The target is a putative pterin-4-alpha-carbinolamine dehydratase from Pseudomonadota.

Target sequence: MVTLAQEPCGRGQLAAALSETEIGALLDQVPAWRREGGRLVRDFAFADYHHTMAFVNAVAGVAHGCDHHPVLVVRYGSCRVEYTTHDCAGLSRKDFICAARVDELHPGCE

Starting minibinder sequence: SRMKIKLELDDNEEDIKAFGKIALEMYLGFVKELKEAKESGKYSEDKVKFLEILVQINKDFLENWLEEEKKWKKRKA

Backbone model:
Amino acid sequence: MVTLAQEPCGRGQLAAALSETEIGALLDQVPAWRREGGRLVRDFAFADYHHTMAFVNAVAGVAHGCDHHPVLVVRYGSCRVEYTTHDCAGLSRKDFICAARVDELHPGCE
Amino acid sequence: SRMKIKLELDDNEEDIKAFGKIALEMYLGFVKELKEAKESGKYSEDKVKFLEILVQINKDFLENWLEEEKKWKKRKA
Repeated sequence: MVTLAQEPCGRGQLAAALSETEIGALLDQVPAWRREGGRLVRDFAFADYHHTMAFVNAVAGVAHGCDHHPVLVVRYGSCRVEYTTHDCAGLSRKDFICAARVDELHPGCE
Repeated sequence: SRMKIKLELDDNEEDIKAFGKIALEMYLGFVKELKEAKESGKYSEDKVKFLEILVQINKDFLENWLEEEKKWKKRKA
């Protein structure tokens, strides 16, 4: 069975607006993420700024591979990752696929 | 088409200095890595393209830092 992170970041179908039921089911698969203001959001914490920036550069790889780009809010020792899909004015499956891929960069305890 | 990076600097001079120092060091490091990758000719086109993205991200981060430093200086007054 293909995990959410292993799903191909394909074309337009994955960028379509999700129902509330489907969003709920997908949130169960990325339990460290939350909905906030129509966005899918997770805060990541790090020992220092060097580790924070290493993470930022790793997220660039996920964004490049998926051709889907988050907003990052960077502070000393932390990075918030925010996904949304402008084409559907909300959340799409692509947001959740990318979130799951970002989680693999930081596989610590949830 | 690329990540948007927002910096939220505390009103903390150590935090602002750390951002600037690390941003510059990482940018220069990736510029060096990209140059070496192009000169060696041993890397895939995708690897070189990714290094170019990393250079641009770290350049943008440095530019963001400069803007946030200016804002911090105005608030400090």

All structures and binding outcomes here are computed predictions, plausible but not measured.

## Variant 1: K4R

Binder K4, in the strand, makes backbone hydrogen bonds with target P70 and L72. Is it true that K4R would impair recognition of the target?

Prediction: Not true; recognition stays steady. R4 keeps both bonds, probably because they do not involve the side chain. The starting design remains the current lead.

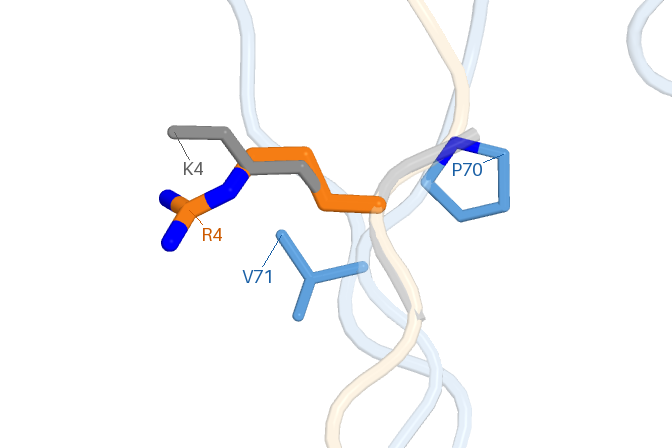
K4R beside target P70 and V71, with the old side chain gray, the new one orange and target residues blue. These views use one predicted model apiece and draw its polar contacts as dashes; the description keeps to bonds found in a majority of the models.

## Variant 2: K6M/L7Q

Further along the strand, K6 rests against target V71 and V73 and pairs its backbone with L72 and V74, while binder L7 touches V74. Is K6M/L7Q good or bad for binding?

Prediction: Very bad, so the current lead stays. The binder cannot be placed reliably on the target, leaving its contacts unknown. Either mutation might disturb the strand pairing.

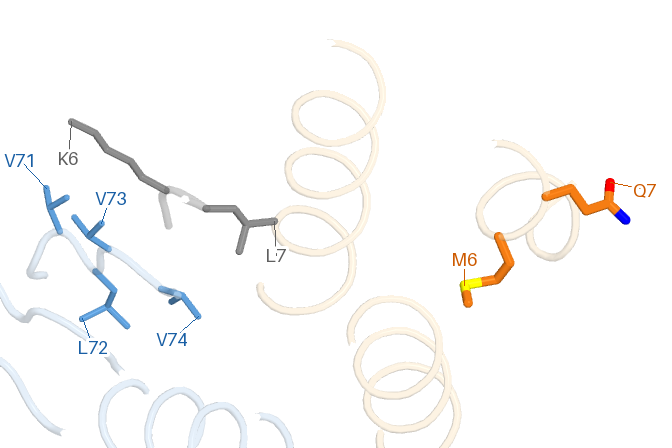
K6M/L7Q laid onto the earlier design's pose, beside target V71, L72, V73 and V74.

## Variant 3: R2E

Binder R2, in the opening loop, only grazes target H69. Would R2E bind any differently from the current lead?

Prediction: No, essentially no differently, and it is not kept. E2 is equally peripheral, which may explain why reversing the charge matters little.

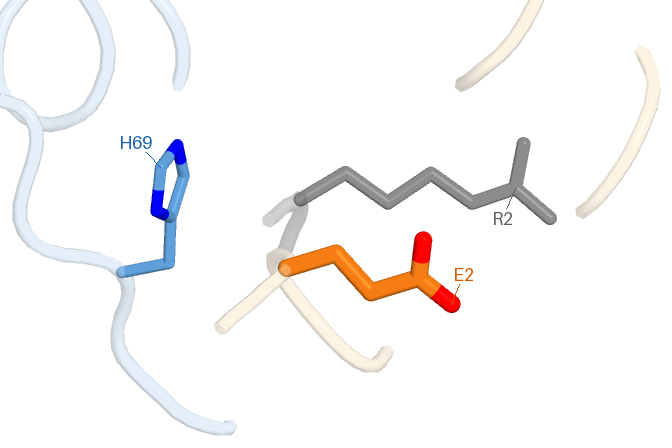
R2E beside target H69.

## Variant 4: M3F/F19T

Binder loop residue M3 nestles among target V59, A60, A63, H69, P70 and L72. F19, in the binder's first helix, meets target Y49, R75 and Y76. Would M3F/F19T help or hurt the interaction?

Prediction: Neither, really, and the pair is dropped. F3 fills the same largely nonpolar patch, while T19 reaches only Y49. Binder K4, L7 and I57 each lose a contact, so the contacts do not explain the steady result.

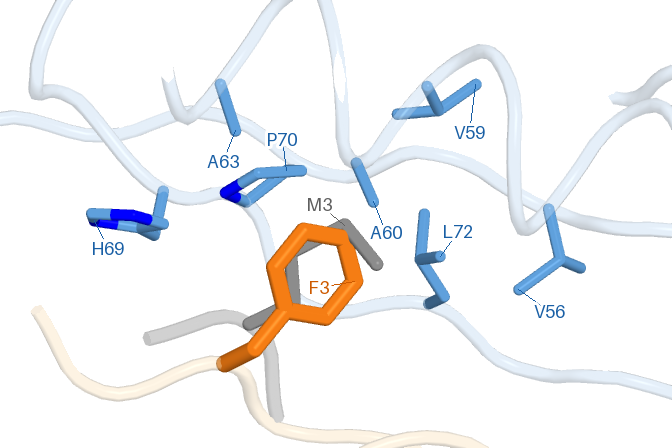
M3F among target V59, A60, A63, H69, P70 and L72.

## Variant 5: F50I/F61Y

In the binder's second helix, F50 lies against target A60, G61 and H64, and F61 against target Y49, M53 and V74. Does F50I/F61Y hurt or help binding?

Prediction: Neither, so the current lead stands. I50 retains H64, Y61 meets M53 and V56, and binder I22 gains M53. Neither phenylalanine seems essential.

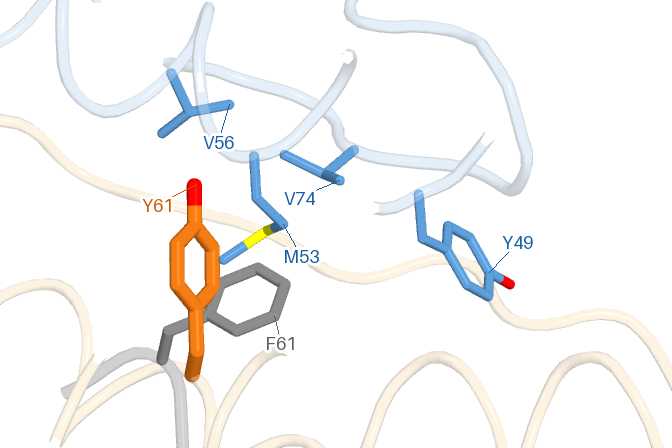
F61Y near target Y49, M53, V56 and V74.

## Variant 6: L7I/E8V

Strand residue L7 touches target V74. Its neighbor E8 contacts target V73, pairs backbones with V74 and forms a salt bridge with R75. How would L7I/E8V affect complex formation?

Prediction: Complex formation is favored, and this becomes the current lead. I7 only brushes V74; V8 keeps the backbone bond and leans on R75 without a salt bridge. Beta-branched residues suit strands and may steady this one, though neither mutation is tested alone.

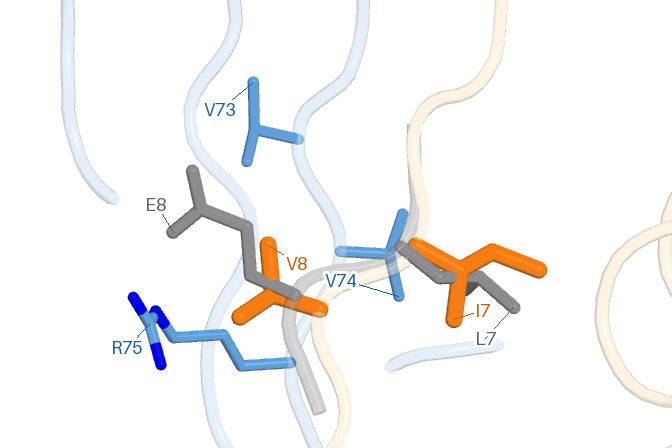
L7I/E8V beside target V73, V74 and R75.

## Variant 7: F19M

In the current lead, F19 of the first helix contacts target Y49 and R75. F19M would impair recognition of the target: true?

Prediction: Not true; recognition improves, and F19M is carried forward. M19 touches target Y49 and Y76, suggesting that a flexible nonpolar chain fits these tyrosines better than a rigid ring.

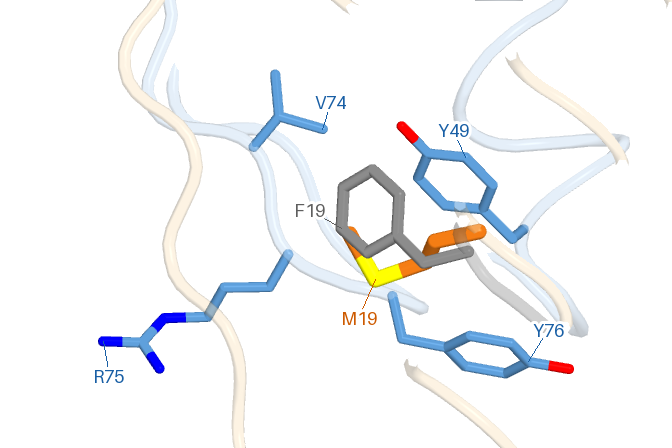
F19M near target Y49, R75 and Y76.

## Variant 8: V8E/M19S

Binder V8 pairs with target V74 and touches R75, while M19 meets target Y49 and Y76. Good or bad for binding: V8E/M19S?

Prediction: Bad, and the pair is discarded. E8 regains V73 and its R75 salt bridge, but binder D10 loses its own bridge to R75, and binder D46 its hydrogen bond to target H64. S19 reaches only Y49, probably being too short to span both tyrosines.

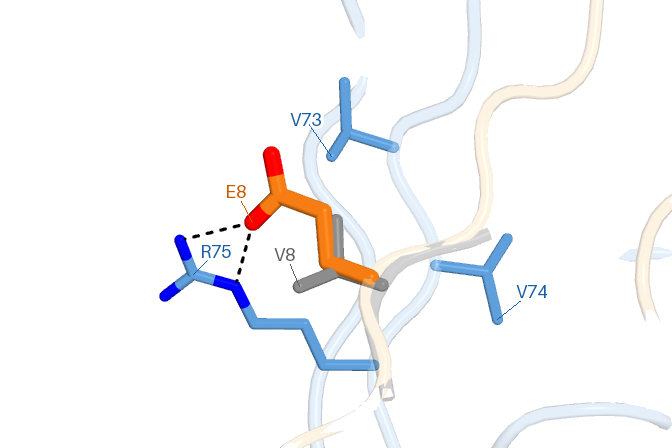
V8E beside target V73, V74 and R75.

## Variant 9: K6Y/M19F

Binder K6 touches target V73 and pairs with L72 and V74; M19 contacts target Y49 and Y76. Would K6Y/M19F bind any differently from the current lead?

Prediction: Yes, far more weakly, so neither mutation is kept. Y6 holds the backbone bonds but trades V73 for V71, and F19 loses Y76. Undoing variant 7 likely accounts for part of the drop, and a bulky ring at position 6 may add to it.

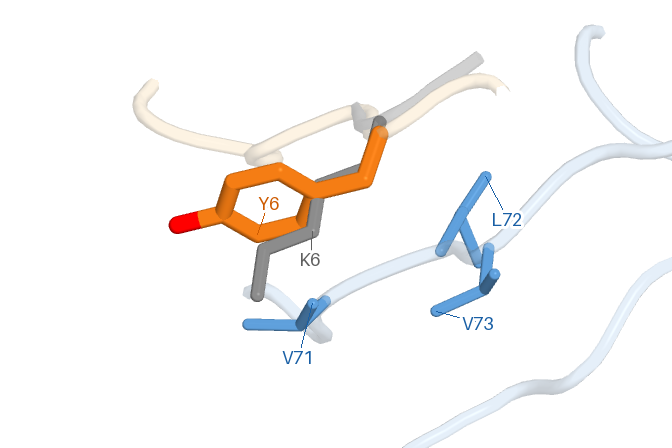
K6Y beside target V71, L72 and V73.

## Variant 10: M3Y/V8Q

Binder M3 sits among target V59, A60, P70 and L72, and V8 meets target V74 and R75. Would M3Y/V8Q help or hurt the interaction?

Prediction: Hurt, so the current lead stays. Y3 touches only target H69, and binder K4 loses its backbone bond to P70. Q8 adds contact with target V73 and a hydrogen bond to R75. Leaving the nonpolar patch, or losing a strand-favoring valine, may outweigh those gains.

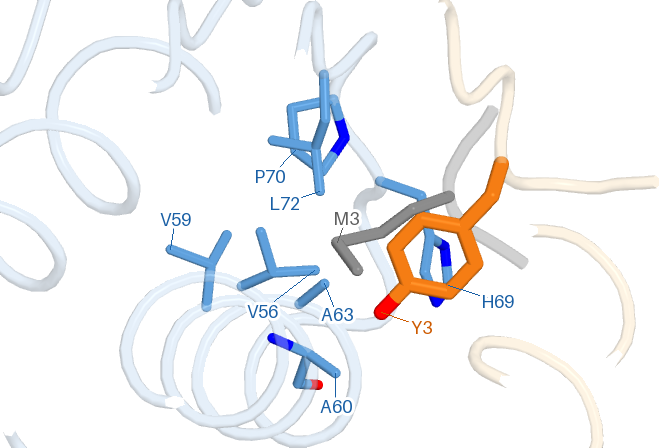
M3Y near target V59, A60, H69, P70 and L72.

## Variant 11: A18E/I57N

A18, in the binder's first helix, scarcely reaches target Y49 and Y76. I57, in the second, grazes target N57 and A60. Does A18E/I57N hurt or help binding?

Prediction: It helps, and both mutations join the current lead. E18 lies against Y76 and hydrogen bonds to it, while binder N57 only skims A60. Binder S1 gains a backbone bond to target H69, and L54 loses touch with target N57. The Y76 bond is a plausible cause, but is not isolated.

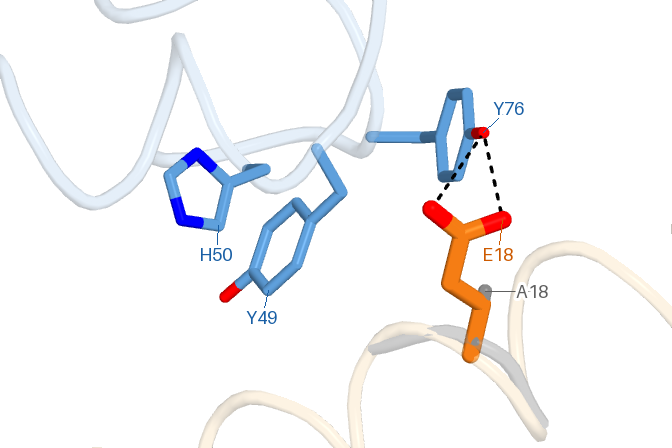
A18E near target Y49, H50 and Y76.

## Variant 12: D15E/F61A

D15, in the binder's first helix, touches target Y76; F61, in the second, covers target Y49, M53 and V74. What would D15E/F61A do to complex formation?

Prediction: Complex formation is favored, and both are carried forward. E15 keeps Y76, while A61 hardly reaches M53. Binder I7, M26 and L54 gain contacts with target V74, H50 and N57, respectively. Removing the ring may let these residues settle closer, though D15E could also contribute.

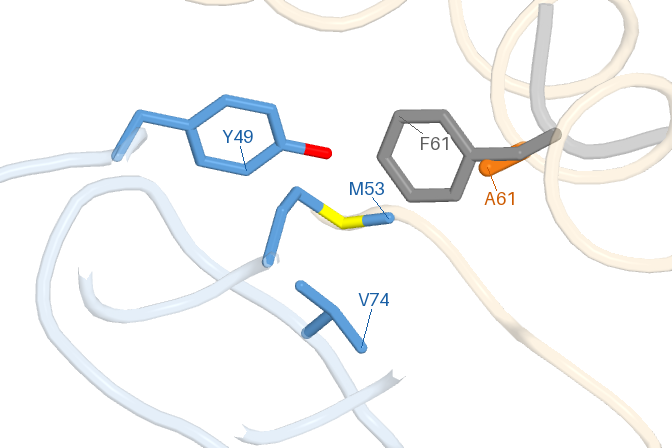
F61A near target Y49, M53 and V74.

## Variant 13: F50E

Binder F50 still covers A60, G61 and H64 on the target's helix. Is it true that F50E would impair recognition?

Prediction: Not true; recognition holds steady, and the current lead is unchanged. E50 makes no lasting target contact, suggesting that the ring contributes little.

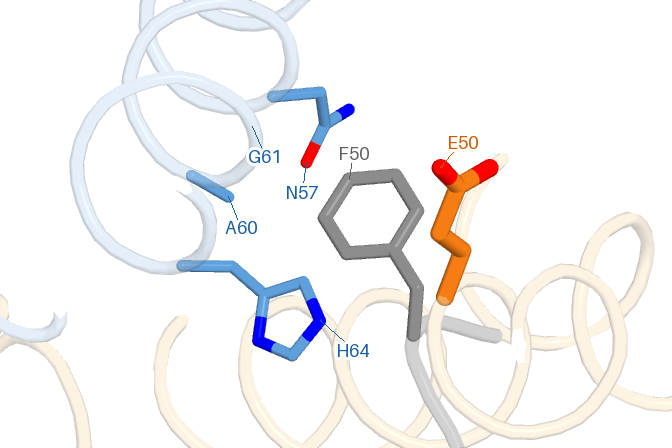
F50E near target N57, A60, G61 and H64.

## Variant 14: E33K/F50E

E33, in the binder's first helix, has no consistent target partner, while F50 meets target A60, G61 and H64. Is E33K/F50E good or bad for binding?

Prediction: Neither good nor bad, and the pair is set aside. K33 also finds no partner, and E50 just brushes H64. Compared with variant 13, the added charge reversal appears unimportant.

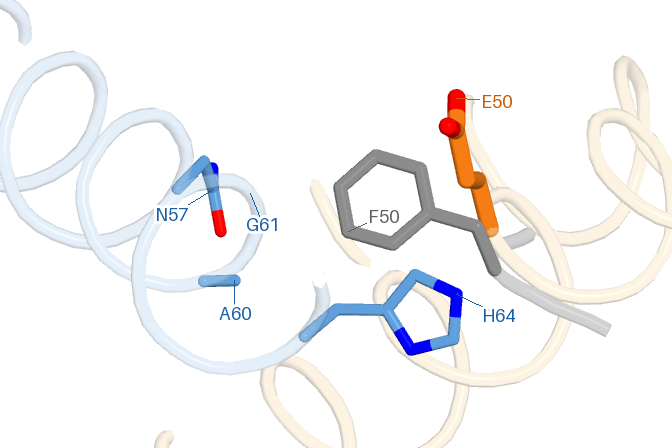
F50E in the double variant, near target N57, A60, G61 and H64.

## Variant 15: M19I/N58T

Binder M19 touches target Y49 and Y76, and N58, in the second helix, hydrogen bonds to target N57. Would M19I/N58T bind any differently from the current lead?

Prediction: Yes, more weakly, so it is dropped. I19 still meets both tyrosines, but T58 loses the hydrogen bond. Binder K6 and M26 lose target V73 and H50, respectively. The missing bond or a poorer fit of branched isoleucine could be responsible.

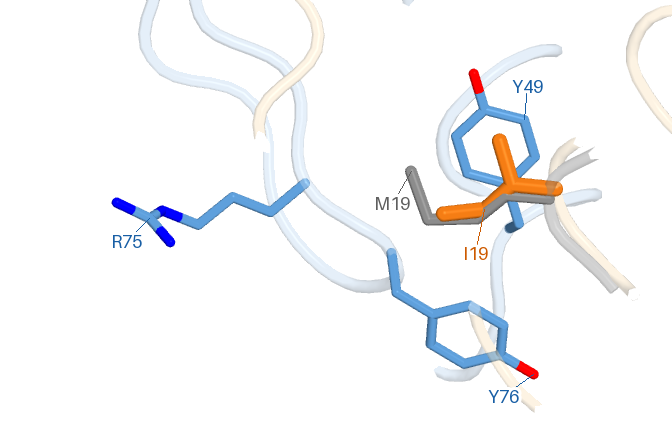
M19I near target Y49, R75 and Y76.

## Variant 16: F50L/N57D

In the second helix, binder F50 contacts target A60, G61 and H64, and binder N57 skims A60. Would F50L/N57D help or hurt the interaction?

Prediction: Neither, really, and the current lead stands. L50 keeps H64, which binder K49 now also touches, and D57 still only grazes A60. Both positions seem tolerant of these mutations.

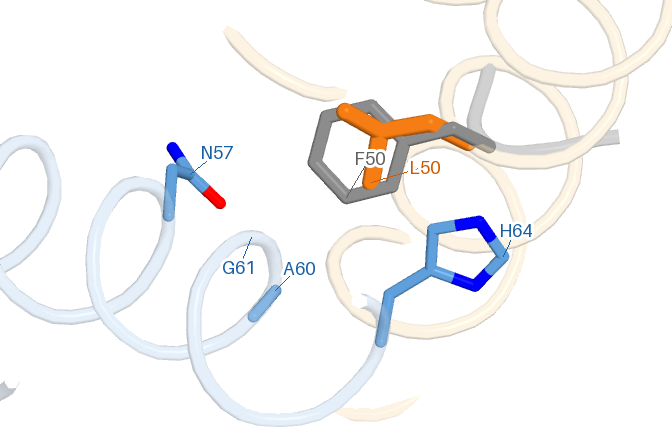
F50L near target N57, A60, G61 and H64.

## What the predictions favor

The best design is variant 12, carrying L7I/E8V/D15E/A18E/F19M/I57N/F61A. It is predicted to bind far better than the start, with a confidently modeled interface.

Final sequence: SRMKIKIVLDDNEEEIKEMGKIALEMYLGFVKELKEAKESGKYSEDKVKFLEILVQNNKDALENWLEEEKKWKKRKA

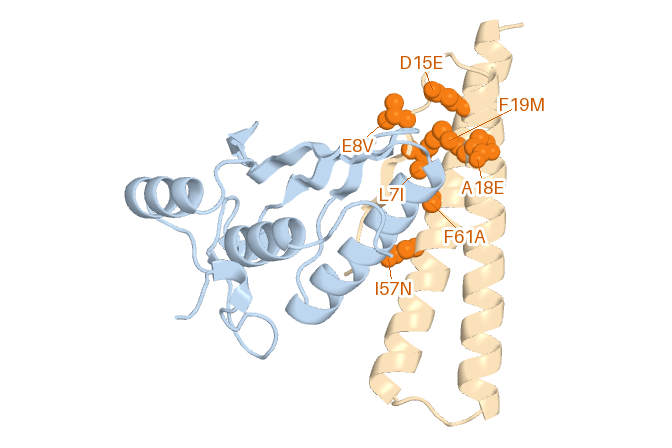
The final complex, with the target pale blue, the binder pale orange and side chains that differ from the start as orange spheres.

The predictions favor a binder strand whose backbone at positions 4, 6 and 8 pairs with target P70, L72 and V74, with lysine at 6 and beta-branched residues at 7 and 8. Flanking it, methionine or phenylalanine at 3 fills a nonpolar patch, and D10 forms a salt bridge with target R75.

In the binder's helices, the clearest preference is methionine at 19, against target Y49 and Y76. Glutamates at 15 and 18 also meet Y76, I22 and M26 cover target H50, and N58 hydrogen bonds to target N57. Alanine suffices at binder position 61, and position 50 accepts varied side chains.

The predictions most strongly disfavor the variants replacing K6. They also caution against polar residues at 7 or 8, tyrosine at 3, and replacing M19 or N58, although each of these setbacks involves a pair of mutations.